# Design review: a nanobody against a Micromonospora glyoxalase

The target was a glyoxalase from Micromonospora, possibly a single domain of it.

Target sequence: MSRSTTPITWFEIGTDRPEEAEKFYGELFGWTFEEQGSANGGSYRVTGAGGDTGIGGAIRGTDGTSPTYTVFYAEVADVAETCRRAEAAGGRVLVPARTTPSGLTSAHLLDSTGNRLGIFTPPPQQS

Starting nanobody: QVQLQESGGGLVQAGGSLRLSCAASGNISASYDMGWYRQAPGKEREFVAAIAFLDYTNYADSVKGRFTISRDNAKNTVYLQMNSLKPEDTAVYYCASLGGRYWGQGTQVTVSS

Modelled complex:
């Protein structure tokens, strides 16, 4: 099962108008949101996307100095190695690998055509 | 069946401390979002604290500076460290994930004078 172990497990919508975005997705798709954190200059509003299954995601409030975005996060075994492979394949590392206090490492990439995506490490195995 | 299991509740004197834990199992990952809510008798459930993807945190005004949310991704577990407890913190504390898609059964915290 090795090649299929790179699932998309989270999405993120970046905008400097998170309240307006929440209203849009709430009206269009019936999504409900819970505010779950504060980012610098904004909020982090999490949704299960109205379902019992499938991935969840969030609207992230930004400071407006960068373009809005919608990205998926792919779960990878090694963020640093994936960043190197992405550059070798014609992409770029947009936001370098960073590790949070809880041990989660993430990065943002541009693919070879300039589209943005996220990657992060899977949860550690606990067996 | 996806589950969230709270623990660590109990009886404590005002000014004391407790640490709550919420272990996620099944297909729930504590790496995304986890929140703590509480409900006192006769009141609506209220937000306490949340930790979201990439460790963004948020707290209710009534607990800022006294409570700290954290998580250990290796254990798929979220914690709520509660310090300087007051009688008004008495409630059943609930863990939730994926914007409220999943909820635990709750753990009782009772703060006596």
């Amino acid at each position: 099962m090795s090649r299929s172990t790179t699932p998309i497990t989270w999405f993120e919508i970046g905008t400097d108008r998170p309240e307006e975005a929440e209203k849009f997705y709430g009206e269009l798709f019936g999504w409900t949101f819970e505010e779950q954190g504060s980012a610098n200059g904004g909020s982090y509003r999490v949704t299960g996307a109205g379902g019992d299954t499938g991935i969840g995601g969030a609207i992230r409030g930004t400071d407006g100095t960068s373009p809005t975005y919608t990205v998926f996060y792919a779960e990878v075994a090694d963020v640093a190695e994936t960043c190197r492979r992405a550059e070798a394949a014609g992409g770029r590392v947009l936001v370098p690998a960073r590790t949070t206090p809880s041990g989660l490492t993430s990065a943002h990439l541009l693919d070879s055509t300039g589209n943005r995506l996220g990657i992060f490490t899977p949860p550690p195995q606990q067996s | 069946q996806v589950q969230l299991q709270e623990s660590g509740g109990g009886l404590v004197q005002a000014g004391g401390s407790l640490r709550l834990s919420c272990a996620a199992s099944g297909n729930i990952s504590a790496s995304y979002d986890m929140g703590w809510y509480r409900q006192a008798p006769g009141k609506e459930r209220e937000f306490v604290a949340a930790i979201a993807f990439l460790d963004y945190t948020n707290y209710a005004d009534s607990v800022k500076g006294r409570f700290t949310i954290s998580r250990d991704n290796a254990k798929n577990t979220v914690y709520l460290q509660m310090n300087s407890l007051k009688p008004e913190d008495t409630a059943v504390y609930y863990c939730a994930s994926l914007g409220g898609r999943y909820w635990g059964q709750g753990t009782q915290v009772t703060v006596s004078s």

The site combined aromatic and aliphatic strand residues (target W10, Y44, Y73, L104, F120) with polar edges around target Q36, D52 and S102. Numbering is sequential along each chain, not by an antibody scheme. Nothing here was measured; all structures and effects were predicted.

## The outer contacts of the CDR loops

The first candidate combined T57->N and L98->M. Binder T57 had grazed target Q36, G37 and S38, and L98 lay against target W10. Judged against the starting design, the pair diminished predicted binding. No reliable pose emerged to explain why.

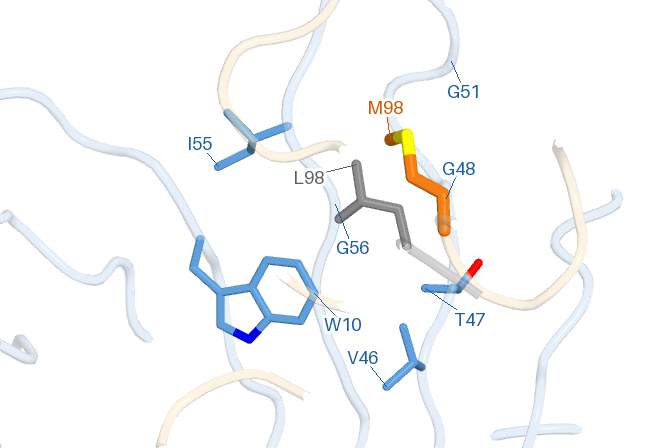
L98->M near target W10 and V46, with the old side chain gray, the new one orange and target residues blue. Each close-up shows one of several predicted models, with close polar atoms joined by dashes; only those that persist from model to model count as bonds in the text.

Y32->D and L98->G replaced two side chains touching target W10; the tyrosine also met target F120 and hydrogen-bonded to T9. Introduced into the binder, they improved predicted affinity and were carried forward. Neither new residue made a lasting contact, but the pose shifted, and binder S31 now bonded to target T9 and touched W10. Removing bulk may have allowed better seating, despite lost contacts with target Y44, V46 and T100.

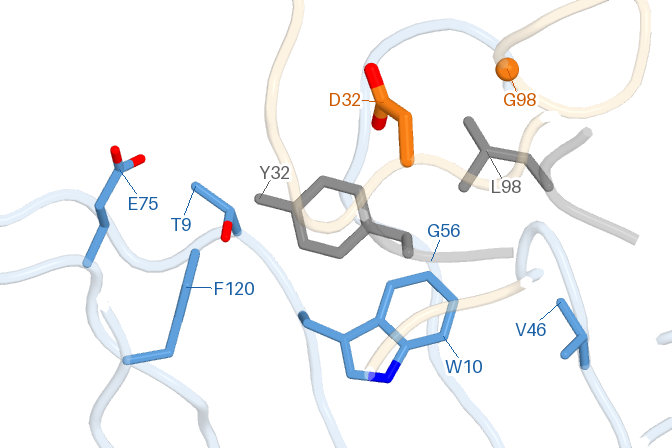
Y32->D and L98->G near target T9, W10 and F120.

## CDR2 and its neighbors

D55->G and N58->Q altered residues hydrogen-bonded to the target, D55 to T100 and S102, and N58 to the E35 backbone. They left the modelled hold far looser than the running best's. The pose was uncertain; disrupting bonds at both edges was a plausible cause.

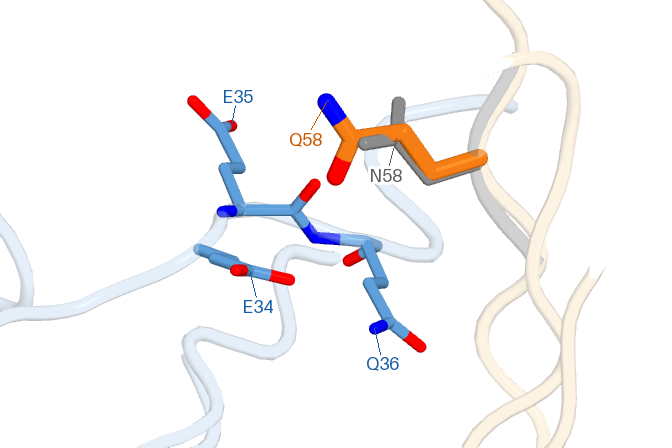
N58->Q, overlaid on the earlier pose, near target E34, E35 and Q36.

A50->L changed a residue grazing target Q36, while F53->P replaced a ring nestled among target W10, Y73, L104 and F120. Against the running best, predicted binding was greatly diminished. No dependable pose resulted; proline probably could not fill that hydrophobic pocket.

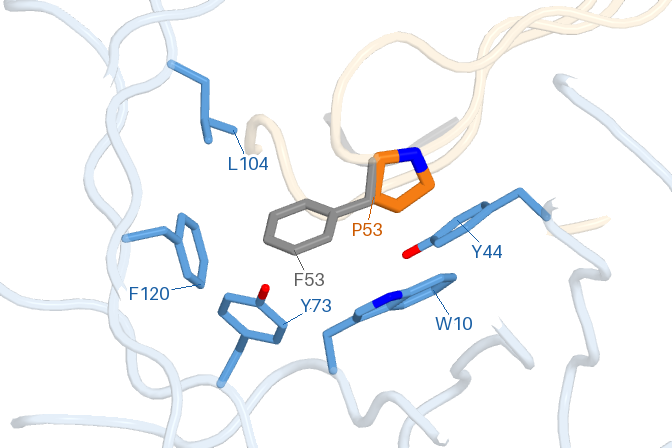
F53->P, overlaid on the earlier pose, among target W10, Y73, L104 and F120.

N58->Y and R101->S replaced residues bonded to the backbones of target E35 and D52, respectively. Computed affinity was severely compromised. The binder could not be placed reliably, perhaps because both polar anchors were disturbed.

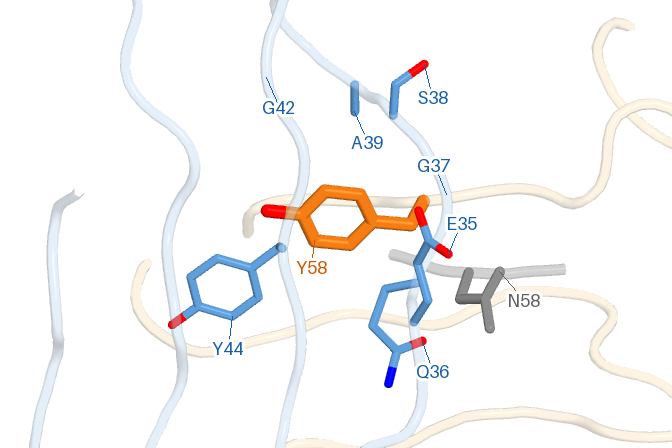
N58->Y near target E35, Q36 and G37.

## CDR1 and the aromatic patch

S31->T and D33->T came together. Binder S31 had bonded to target T9 and touched W10, whereas D33 had no persistent partner. The predicted hold tightened, making this the running best. Binder T31 traded the T9 bonds for packing against target W10 and F120, and T33 brushed target Q36 and V46. The added methyl at 31 may have suited the aromatic surface, though neither substitution was tested alone.

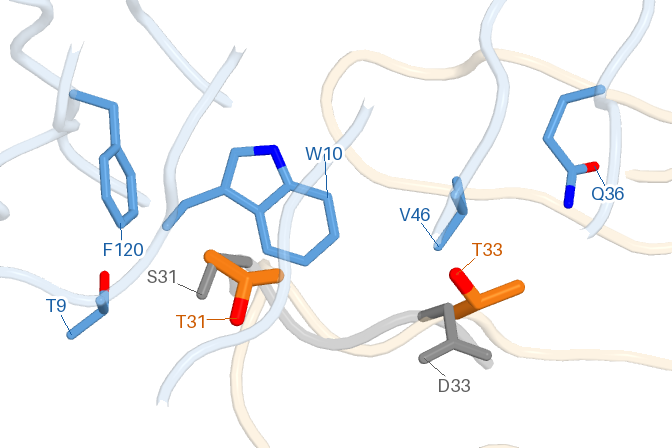
S31->T and D33->T near target W10, Q36, V46 and F120.

F53->N and Y56->I removed the pocket ring and a tyrosine that lay against target Q36, S38 and Y44 and bonded to R60. Compared with the running best, they greatly diminished predicted binding. The pose was unresolved, plausibly from losing two broad aromatic surfaces.

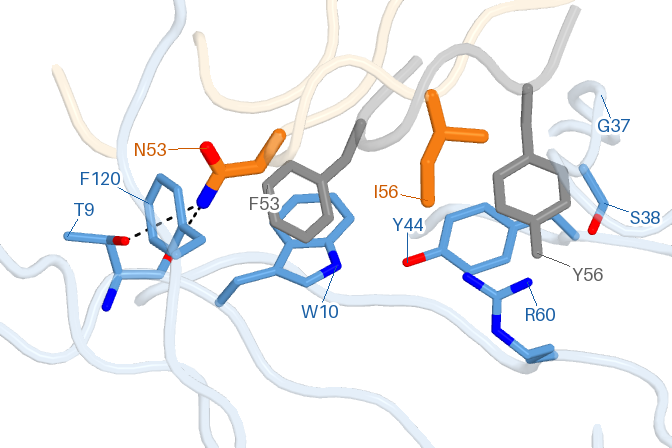
Y56->I and F53->N near target W10, Y44, R60 and F120.

T31->G and R101->D changed the threonine on target W10 and F120 and the arginine now salt-bridged to target D52. Expected affinity was badly compromised. No clear pose emerged; glycine offers no side chain to pack, and aspartate would probably repel D52.

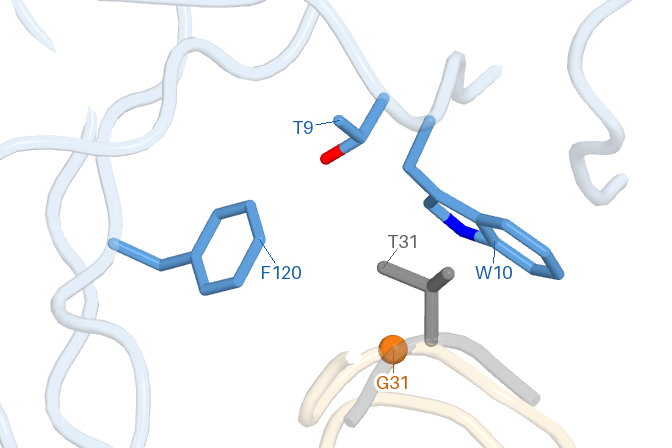
T31->G near target T9, W10 and F120.

F53->Q and D55->N replaced the pocket ring and the aspartate that touched target T100 and bonded to S102. The modelled hold became far looser. Placement was uncertain, but a polar amide was probably ill suited to the hydrophobic pocket.

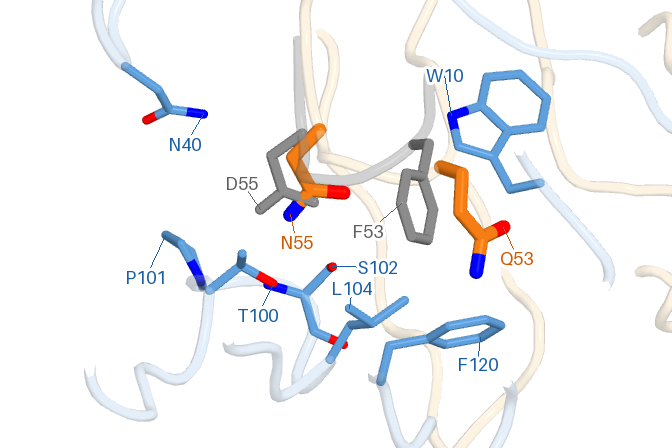
F53->Q and D55->N, overlaid on the earlier pose, near target W10, S102 and F120.

A30->M enlarged a residue skimming target L104 and P122, and F53->W enlarged the pocket ring. Judged against the running best, they sharply diminished predicted binding. Binder M30 reached target P122, while W53 kept the pocket contacts and added target Y44. The contacts did not explain the loss, though the indole may have been too bulky.

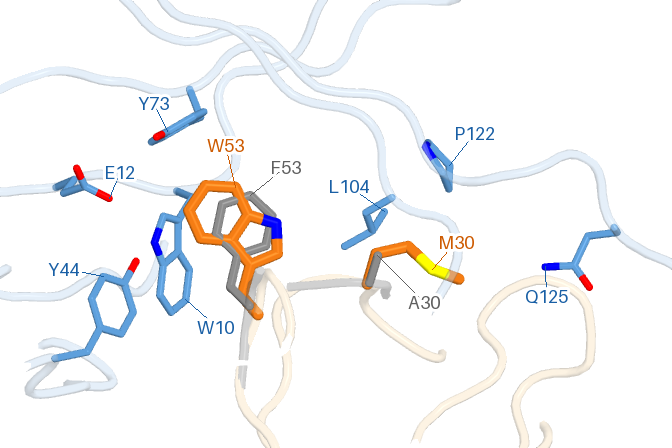
F53->W and A30->M near target W10, Y44, Y73 and P122.

## CDR2 against target Y44 and R60

L54->I changed a leucine loosely touching target residues including Y73, T100 and L104; Y56->R replaced the tyrosine on target Y44 and R60. Together they severely compromised computed affinity. Binder I54 met target Y73, T100 and S106. R56 retained target Y44 but brought positive charge beside target R60, a likely source of repulsion.

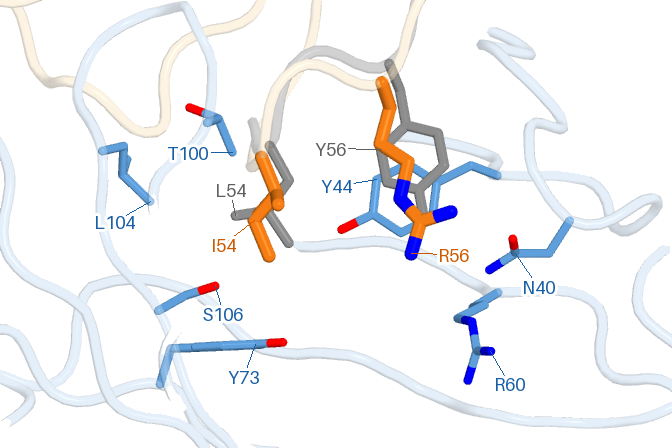
Y56->R and L54->I near target Y44, R60, Y73 and T100.

L54->F and Y56->F exchanged the same loosely seated leucine and R60-bonded tyrosine. They left the predicted hold looser. Binder F56 still lay against target Y44 and R60 but lacked the hydrogen bond. F54 met target Y44, Y73, L104 and S106 while binder F53 lost Y73, suggesting that the adjacent rings competed.

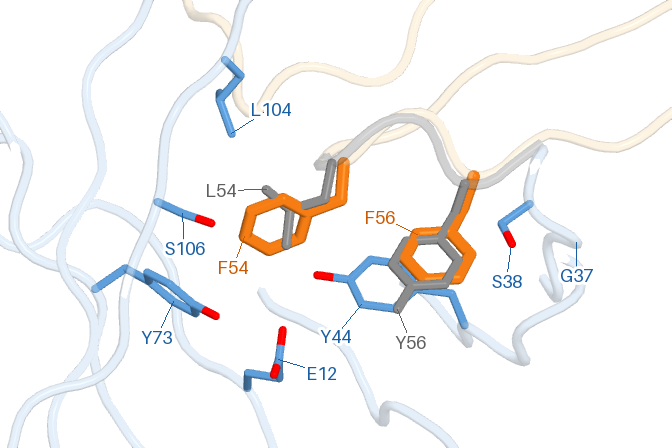
Y56->F and L54->F near target S38, Y44, Y73 and L104.

A52->V and Y56->N altered two residues resting on target Q36, the tyrosine also spanning target S38, Y44 and R60. Relative to the running best, predicted binding was much diminished. Binder V52 added target Y44 and V46, but N56 kept only Y44. Losing the ring probably outweighed the added packing.

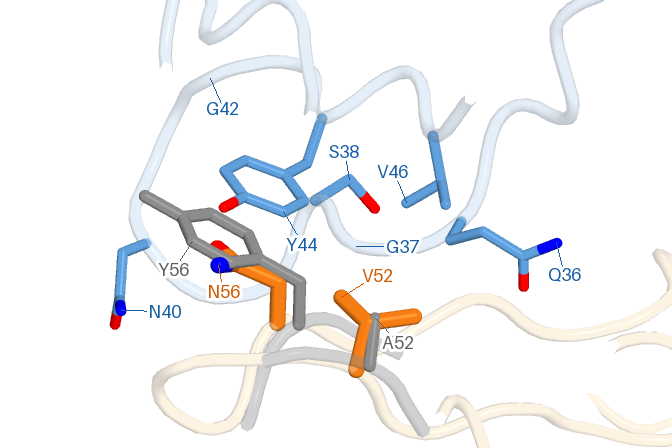
Y56->N and A52->V near target Q36, Y44 and V46.

L54->D and Y56->L replaced the leucine skirting target L104 and the tyrosine on target Y44 and R60. Modelled affinity was heavily compromised, with no trustworthy pose. A charge beside the hydrophobic pocket and the missing ring could each have contributed.

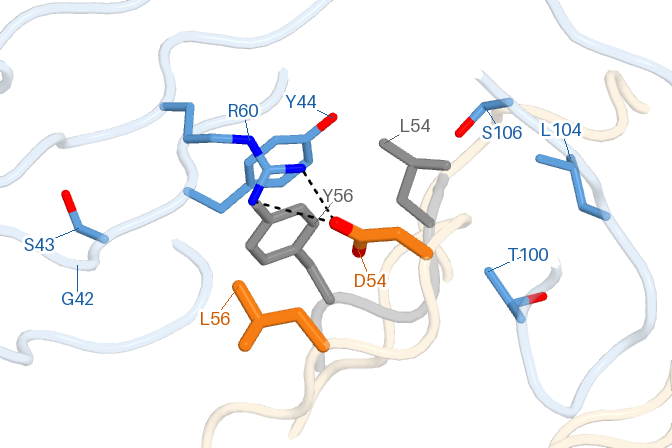
Y56->L and L54->D near target Y44, R60 and L104.

Y56->W changed that same R60-bonded tyrosine, and G98->N a position without stable contact. The predicted hold tightened, and both were carried forward. Binder W56 lay against target G37, N40, Y44 and R60, while binder A30 and L54 settled onto target L104; hydrogen bonds from the binder backbone to target Q36 and G37 were lost. Because N98 stayed unengaged, the broad indole was the likelier contributor, although this was not isolated.

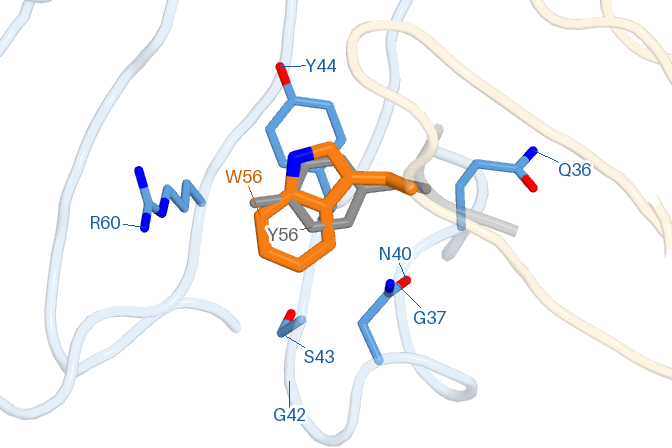
Y56->W near target G37, N40, Y44 and R60.

## The pocket and its polar edges

F53->L and D55->Y replaced the pocket ring and the aspartate bonded to target S102. Judged against the running best, they greatly diminished computed binding. No reliable pose was found; leucine may have underfilled the pocket, and tyrosine may have crowded the S102 loop.

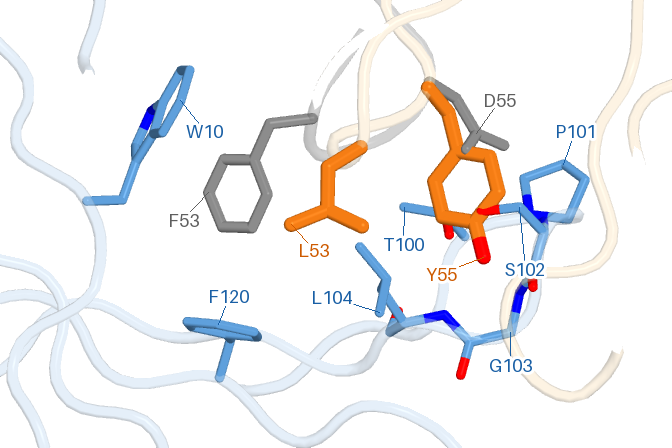
D55->Y and F53->L, overlaid on the earlier pose, near target W10, S102 and L104.

N58->I changed a residue hydrogen-bonded to target E35, Q36 and S38, and G99->D one grazing target E34. Predicted affinity was severely compromised. Binder I58 touched target E35 to G37 without those bonds, and D99 lay against target E34. Lost bonds and neighboring acids were both plausible causes.

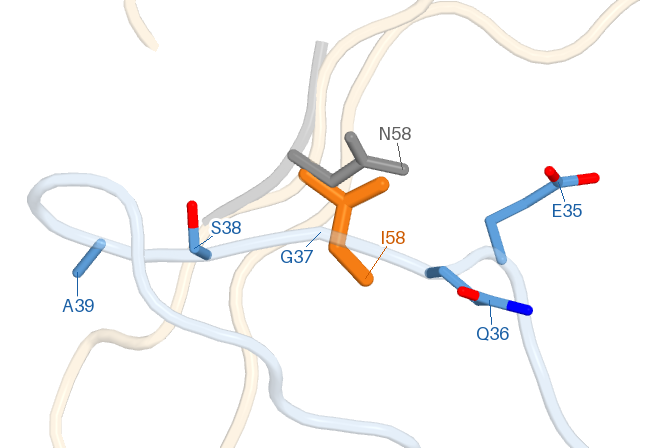
N58->I near target E35, Q36 and S38.

Y59->W and R101->K altered the ring on target A39 and the arginine paired with target D52. They left the modelled hold about as it was and were not kept. Both interactions survived, suggesting that similar chemistry sufficed, although some contacts elsewhere disappeared.

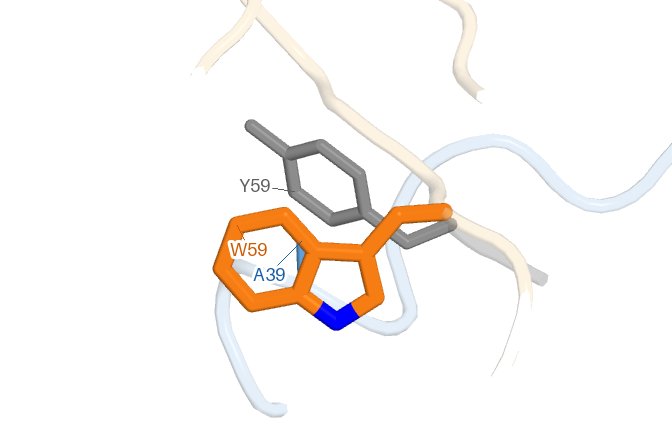
Y59->W beside target A39.

L54->H and N58->H replaced the leucine now seated on target T100, L104 and S106 and the asparagine bonded to target E35, Q36 and S38. Against the running best, predicted binding was greatly diminished. The pose was indeterminate; histidine perhaps reproduced neither leucine's nonpolar fit nor asparagine's bonding geometry.

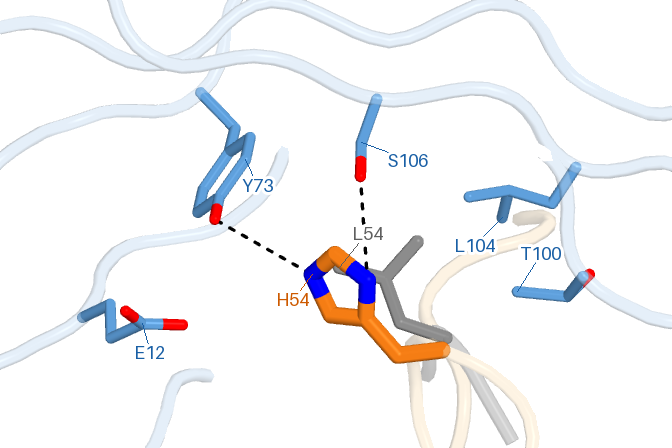
L54->H near target T100, L104 and S106.

## The whole interface

The overall best design came from the Y56->W and G98->N candidate and was predicted to bind far better than the start. It differed from the start by S31->T, Y32->D, D33->T, Y56->W and L98->N.

Final sequence: QVQLQESGGGLVQAGGSLRLSCAASGNISATDTMGWYRQAPGKEREFVAAIAFLDWTNYADSVKGRFTISRDNAKNTVYLQMNSLKPEDTAVYYCASNGGRYWGQGTQVTVSS

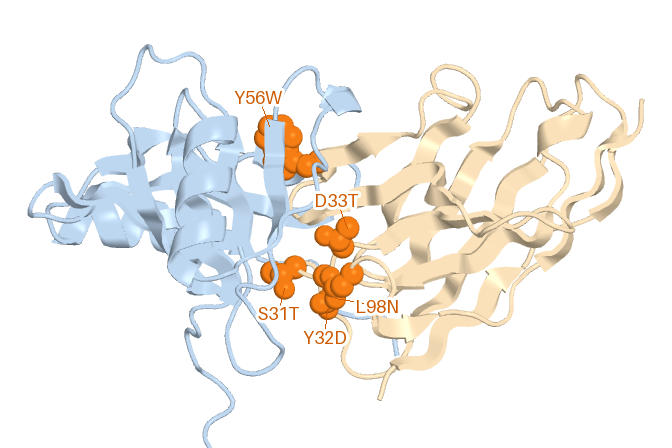
The final complex, with the target pale blue, the binder pale orange and the changed side chains as orange spheres.

CDR2 carried most of this confidently modelled interface. Binder T57 and N58 formed backbone bonds along target Q36 to A39, while framework residues R71 and N73 to K75 met the target's S102 loop and C-terminal tail.

Because substitutions came in pairs, preferences at single positions remained inferences. The predictions favored phenylalanine at binder position 53 for the hydrophobic pocket, leucine beside it at 54, and a broad aromatic at 56, preferably tryptophan, against target Y44 and R60. At the edges they favored the short hydrogen-bonding side chains of binder D55 and N58, threonine at 31 against target W10, modest bulk at 32 and 98, and a positive charge at 101 facing target D52. They disfavored resizing binder F53, polar residues at 53 or 54, nonaromatic residues at 56, and like charges near target R60, D52 or E34.